User: The target is chemotaxis protein CheX from Gammaproteobacteria: MNIGPNEIGEIVASVWATMLGGELFALPGSIELEGELISGEIHMRGEDGFEGLVRIVASLPVAQAAARVMFTTDTPDDRDATDTIAELINMIGGNIKSLIAEDARLDLPKVMHGQPDTSADAAAIARADADFIAADHPFRVTLLRMR
The starting antibody Fv is: VH: EVKLEESGGGLVQPGGSMKLSCAASGFNLKDYLMDWVRQSPEKGLEWVAEIGTKSFNYAIHYAESVKGRFTVSRDDSKSSVYLQMNSLRAEDTGIYYCSGNTDGYWGQGTLVTVSA VL: QVVLTQSPGIMSASPGEKVTITCSASSSVRRMYWFQQKPGTSPKLWIYSTSNLVSGVPARFRGSGSGTSYSLTISRMEAEDAATYYCQQYSGGIITFGGGTKLEIK

Computed backbone of the complex, before any changes:
Amino acid sequence: MNIGPNEIGEIVASVWATMLGGELFALPGSIELEGELISGEIHMRGEDGFEGLVRIVASLPVAQAAARVMFTTDTPDDRDATDTIAELINMIGGNIKSLIAEDARLDLPKVMHGQPDTSADAAAIARADADFIAADHPFRVTLLRMR
Amino acid sequence: EVKLEESGGGLVQPGGSMKLSCAASGFNLKDYLMDWVRQSPEKGLEWVAEIGTKSFNYAIHYAESVKGRFTVSRDDSKSSVYLQMNSLRAEDTGIYYCSGNTDGYWGQGTLVTVSA
Amino acid sequence: QVVLTQSPGIMSASPGEKVTITCSASSSVRRMYWFQQKPGTSPKLWIYSTSNLVSGVPARFRGSGSGTSYSLTISRMEAEDAATYYCQQYSGGIITFGGGTKLEIK
């Protein structure tokens, strides 16, 4: 099953409503992600050779706003932001897995401050991006199918 | 492959000082918050200190039991984290691990023994 | 700071038996982590964010709980599950661990 930006949009909106409850705006086109960023990646692997990757790249204020709700803190620190991105990518990844590779396994989320290494993205056989605004700041969710 | 390797442990007298190092490879240390955790038979696992990333101005937290005696630092250009331990006490004896937050990476540990 | 109390401190279980290890927090927490440690090795992250199994952890493991009460459950004990299990929380810049539960095979 191919998943496009609309399907990613529905998944992210559902995760946001469930976890956070704040406003989320899906964007019709891509935007520049500037300033301080925080990223999460989660790999999916199936027994039939399926390999997928789900990535979030968020401006840091998005992660901080989500952390305030998720962990009930007015002053989210580094670990709060890190854990928030890990939880978001795990939930988004789990929902995507349910649609395209239910028997696959999710790996431990990887969270890094800044941009991830995207050098392998060109080798993907399928890609979908969806861009969003939350807390007046942007983030992007990317789905890559590697095999 | 991600690897964390602690070093610098050994035998030291009460009141003494020691500096531990944690060398990281296989990932970009600057992007990760890092922790020191120690273990002893009496206390089990005990968190010691955390040092954050540049985005959070390298914010530092200490366990109450070590505050004022221990200093955590990082040198991202050398892919290393350090723990300076001063005014050591017998209760500081244990295996000291370097750990990379929720990524689940732990080193093998370095033994610190504080004994007369 | 939040104190974590694990129960029991030591237990034995026969193969196939259900095992439950509990972790009580002195005040409400939002996330709980579990580590497995075997003799001579460093601790391994086993369950993160209360209920998510680390990749490679057998499906017989389950994490659950909220507020001040958390548990790790093994649906059917196997010999390889014998280890010490620690709970861990994070709140207010401070990490604390439970005292550990040593799980032995009968």
Where do they meet?

Reply: The site spans target helix residues, including F71, D78, R79, D83 and N90, and a loop and strand from R105 to H113. All structures and outcomes here are computed, not measured. Numbering is sequential along each chain; binder residues carry VH or VL, and unprefixed residues are the target's.

User: What happens with VH L33P, VH F56Y and VL V54A?

Reply: This variant ranks worse than the start. VH P33 keeps the leucine's contact with R79 but loses D78, and VH D31 loses its backbone hydrogen bond with H113, perhaps because proline distorts the loop. VH Y56 trades contact with A81 for a hydrogen bond to Q64, while VL position 54 still only grazes L108.

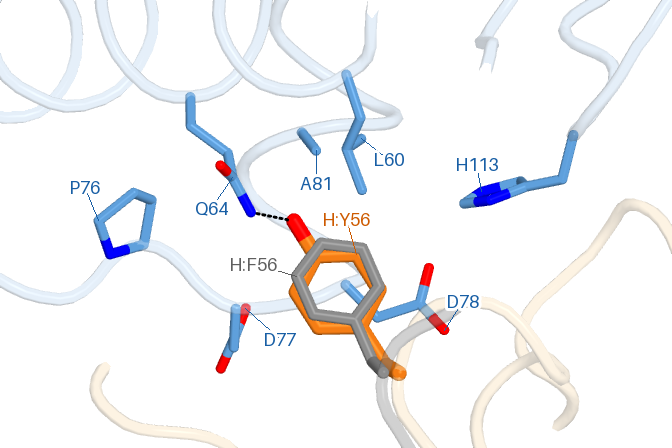
VH F56Y near L60, Q64 and D78, with the old side chain gray, the new one orange and target residues blue. The close-ups each come from a single predicted structure, whose polar contacts are dashed; the discussion ignores those that don't recur across predictions.

User: And VH L33D with VL Y90F?

Reply: The pair ranks far lower. No reliable pose emerges, so contacts cannot explain it. Aspartate would put negative charge where leucine lies against D78, and phenylalanine lacks the hydroxyl for bonding to D77.

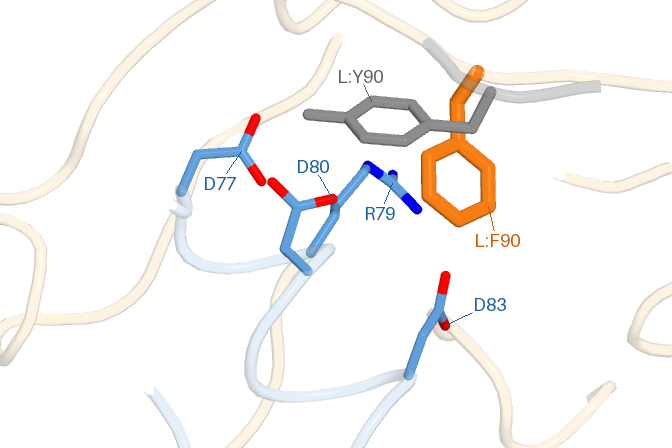
VL Y90F with target D77, R79, D80 and D83.

User: What about VH Y32D and VH D103Q?

Reply: Together they are predicted to improve binding, giving a new running best. VH D32 gives up the tyrosine's packing against M112, and VH position 103 goes from skimming L108, P109 and K110 to skimming R79. Such faint contacts leave the gain unexplained.

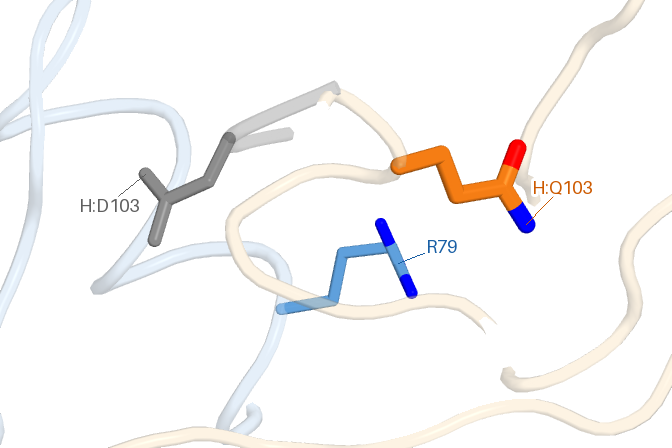
VH D103Q near R79, with the old binder overlaid on the new pose.

User: How does VH L33P fare alongside VH F56L?

Reply: It ranks lower than the running best. The proline has no stable contact, and VH L56 retains only H113 from the broad patch that phenylalanine covers. The pose shifts, and R79 loses its salt bridges to VH D35 and VH E50. The larger side chains may help seat VH.

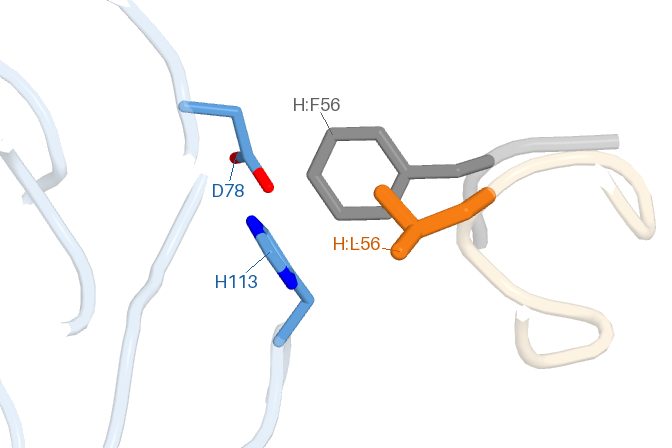
VH F56L near D78 and H113, with the old binder overlaid on the new pose.

User: What do VL Y33M, VL S55G and VL Y90F do?

Reply: They are expected to hurt. Each removes a hydroxyl, and hydrogen bonds go with it: VL position 33 to D83, VL 55 to R105 and D107, and VL 90 to D77. VL F90 still rests against D77 and R79, so the lost polar contacts are a plausible cause.

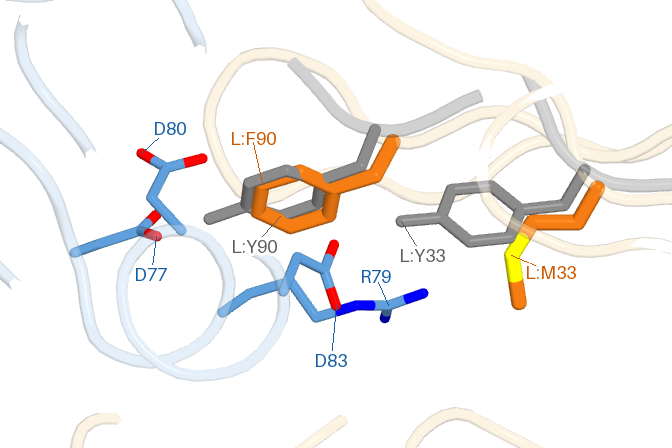
VL Y90F and VL Y33M near D77, R79 and D83.

User: And VH F56R with VH N101H?

Reply: This variant ranks far worse. VH R56 forms salt bridges with E36 and D78 but leaves L60, D77 and A81. VH H101 bonds to R79 and D83 instead of the V111 backbone. The pose moves and the backbone bond with H113 breaks, suggesting that new polar pairs cannot make up for the disturbed fit.

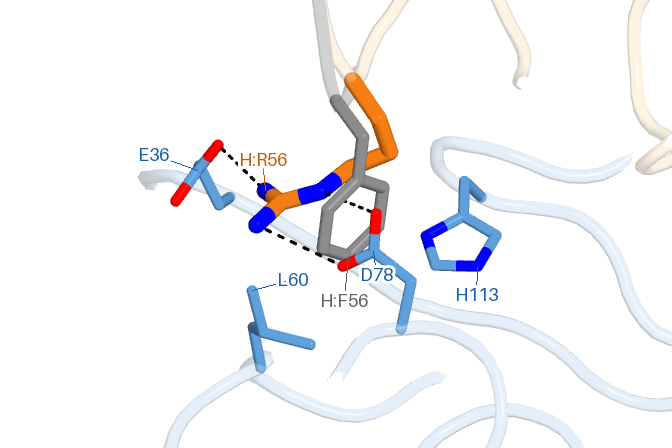
VH F56R near E36, D78 and H113, with the old binder overlaid on the new pose.

User: What about VH G52Y, VL Y33N and VL I95D?

Reply: They are predicted to impair binding greatly. VH Y52 presses against D78 and VL D95 gains a salt bridge to R79, where the old residues hardly reach. However, VH L33 loses both of those target residues, possibly through crowding, and the shorter VL N33 loses the D83 bond.

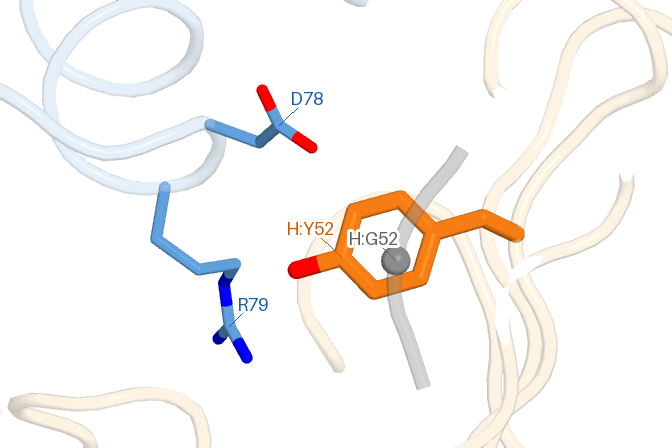
VH G52Y beside D78 and R79.

User: How do VH L33V and VL R30K compare?

Reply: They rank lower. VH V33 keeps D78 but loses R79, while VL K30 keeps F71 but loses the hydrogen bond to T72. Both preserve the side chain's general chemistry, so reach and shape may matter.

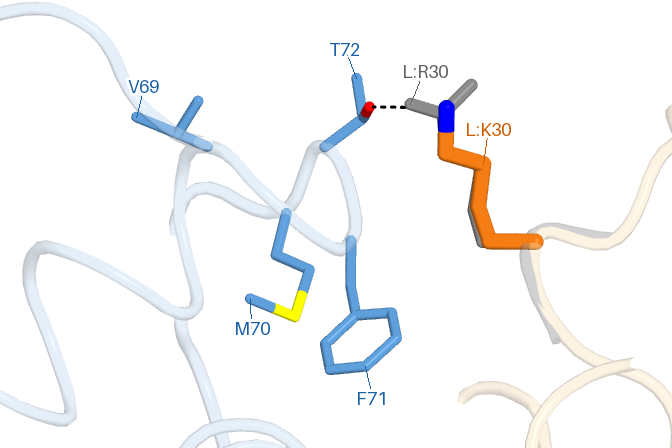
VL R30K near M70, F71 and T72.

User: What comes of VH D32Y, VH S55L and VH F56Y?

Reply: This variant ranks higher, and all three changes carry forward. The restored VH Y32 lies against V111 and M112. VH L55 packs against E36, L60 and H113, which serine only brushes, and VH Y56 keeps the old ring's contacts except H113. Added nonpolar surface may outweigh the lost bonds from VH D35 to R79 and VH T53 to D78, though no single change can be credited.

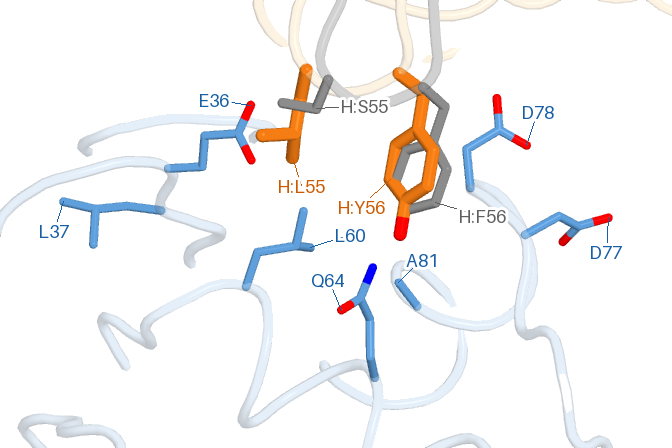
VH F56Y and VH S55L near E36, L60 and D78.

User: And VH Y32L, VL Y33S and VL Y48R?

Reply: Those are expected to hurt badly. VH L32 keeps M112 but loses V111, and VL S33 no longer bonds to D83. The framework residue VL Y48 bonds to N90 and covers L108 and P109, whereas arginine meets only A86. That partly nonpolar patch probably suits a ring better than a flexible charge.

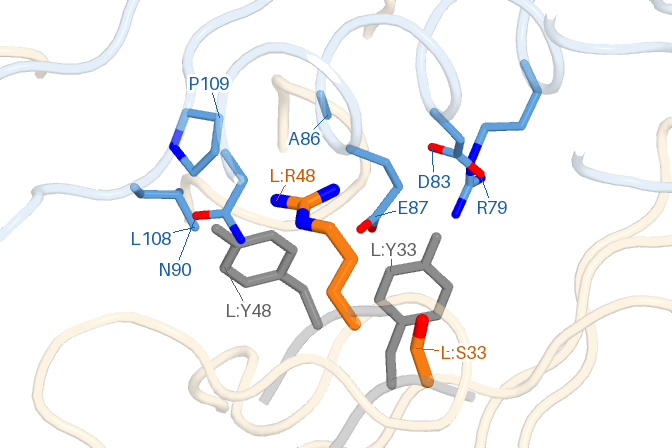
VL Y48R and VL Y33S near D83, A86, N90 and L108.

User: What about VH D31E with VH Y32I?

Reply: The ranking is about level, so the running best stays. VH E31 keeps the M112 contact and the H113 bond, which uses only backbone atoms. VH I32 loses most of the ring's packing, perhaps offset by new bonds elsewhere to R79 and K110.

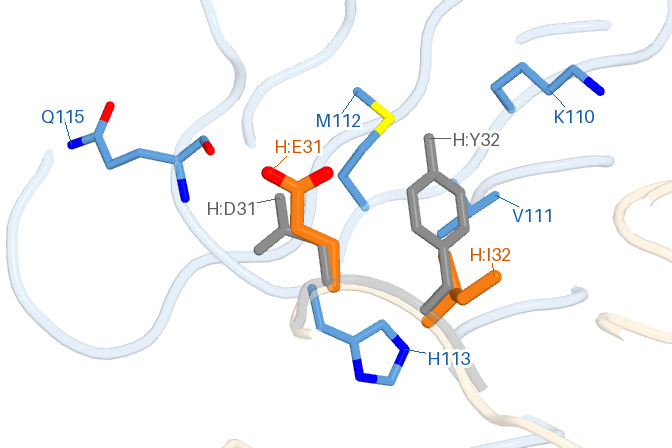
VH D31E and VH Y32I near V111, M112 and H113.

User: How do VL Y90L and VL G93S fare?

Reply: They rank worse. VL L90 still touches R79 but loses both packing and hydrogen bonding with D77. VL S93, like glycine, scarcely reaches D77, so it seems to offer no compensation.

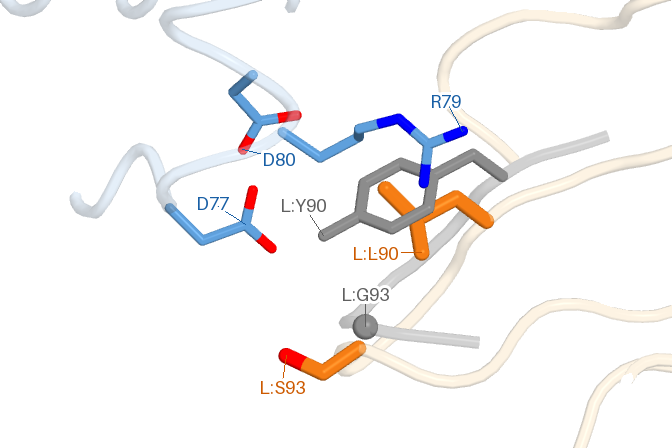
VL Y90L and VL G93S near D77, R79 and D80.

User: And VH Y56L, VL R31H and VL Y90L?

Reply: This combination ranks far lower. The model finds no dependable pose, so the new contacts are unknown. It removes two packing rings, and a mostly neutral histidine is unlikely to replace the salt bridges from VL R31 to D80 and D83.

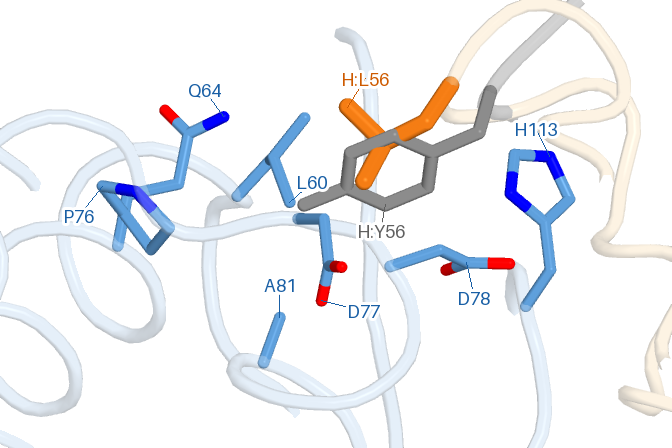
VH Y56L with target L60, D77, D78 and A81.

User: What happens with VL R30F and VL S49K?

Reply: Predicted binding is essentially unchanged, and neither is kept. VL F30 lies against F71 and T72 without arginine's hydrogen bond. VL K49 reaches F71 and forms a salt bridge with E87, which serine only grazes, but VL N52 loses its E87 bond. Gains and losses may cancel.

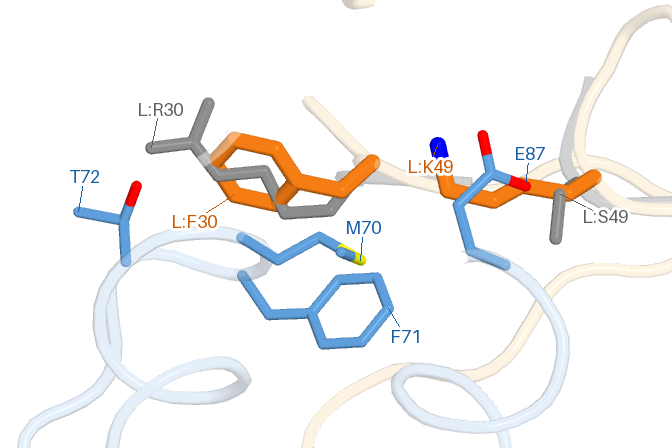
VL R30F and VL S49K near F71, T72 and E87.

User: What about VL S49Y with VL Y90V?

Reply: The pair is expected to help and becomes the running best. VL Y49 spreads over F71 and E87, far beyond serine's reach. VL V90 keeps R79 and loses D77, but the backbone of VL G93 now bonds to D77. The added packing and that replacement bond may explain why losing tyrosine is tolerated here.

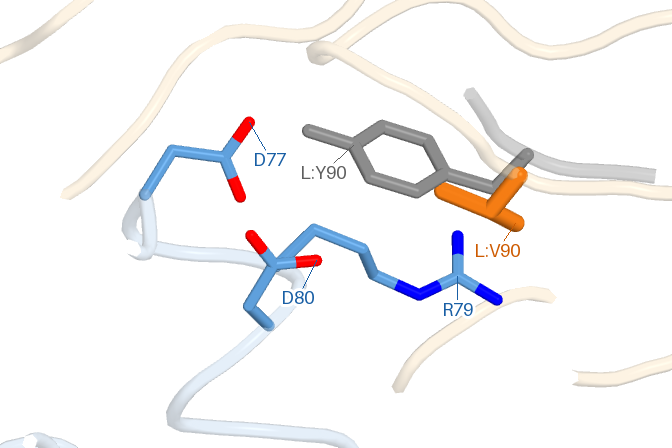
VL Y90V near D77, R79 and D80.

User: And VH Y32F with VL Y33W?

Reply: This variant ranks lower. VH F32 keeps V111 and M112 and adds K110, while VL W33 touches D83 without tyrosine's hydrogen bond. Every variant that replaces VL Y33 loses this bond and ranks worse, which suggests it matters, although other changes always accompany it.

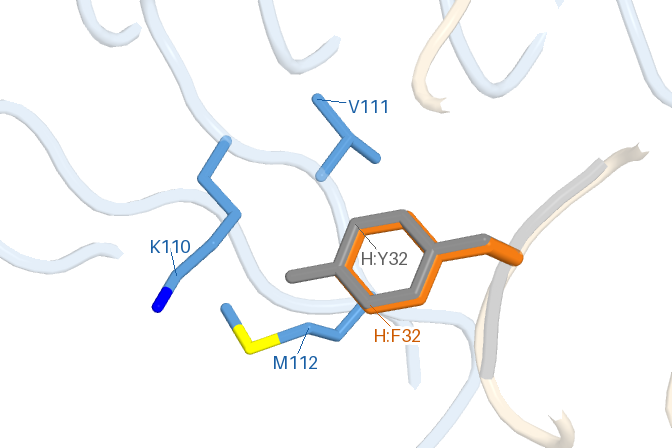
VH Y32F near K110, V111 and M112.

User: Which design ranks best overall?

Reply: It carries VH S55L, VH F56Y, VH D103Q, VL S49Y and VL Y90V, ranks far better than the start, and has a confidently predicted interface. Its sequence is: VH: EVKLEESGGGLVQPGGSMKLSCAASGFNLKDYLMDWVRQSPEKGLEWVAEIGTKLYNYAIHYAESVKGRFTVSRDDSKSSVYLQMNSLRAEDTGIYYCSGNTQGYWGQGTLVTVSA VL: QVVLTQSPGIMSASPGEKVTITCSASSSVRRMYWFQQKPGTSPKLWIYYTSNLVSGVPARFRGSGSGTSYSLTISRMEAEDAATYYCQQVSGGIITFGGGTKLEIK

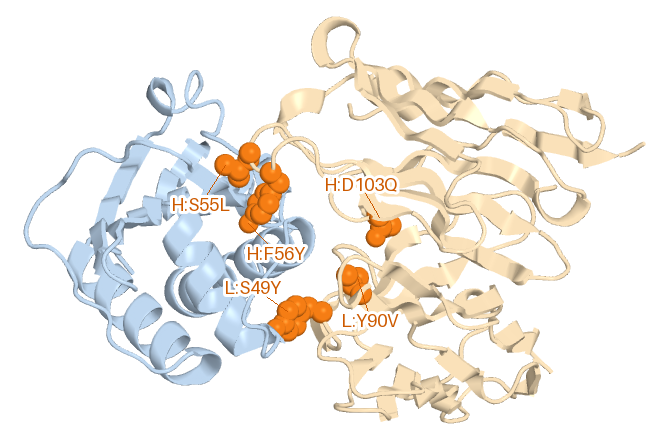
The whole final complex, with the target pale blue, the binder pale orange and side chains that differ from the start as orange spheres.

User: What does this target want from a binder?

Reply: The predictions favor broad packing around preserved polar contacts, though each preference is inferred from combined changes. In VH, that means leucine at 33 against D78 and R79, leucine at 55 and an aromatic ring at 56 over L60, and a backbone bond from 31 to H113. VH position 32 is more tolerant.

In VL, they favor arginine at 31 for D80 and D83, tyrosine at 33 for D83, tyrosine at 48 for N90, L108 and P109, and tyrosine at 49 over F71 and E87. Valine fits at VL 90 alongside VL Y49, with D77 bonded by a neighboring backbone.

They disfavor proline or shorter side chains at VH 33, leucine or arginine at VH 56, replacing VL Y33, and gaining salt bridges at the expense of established packing.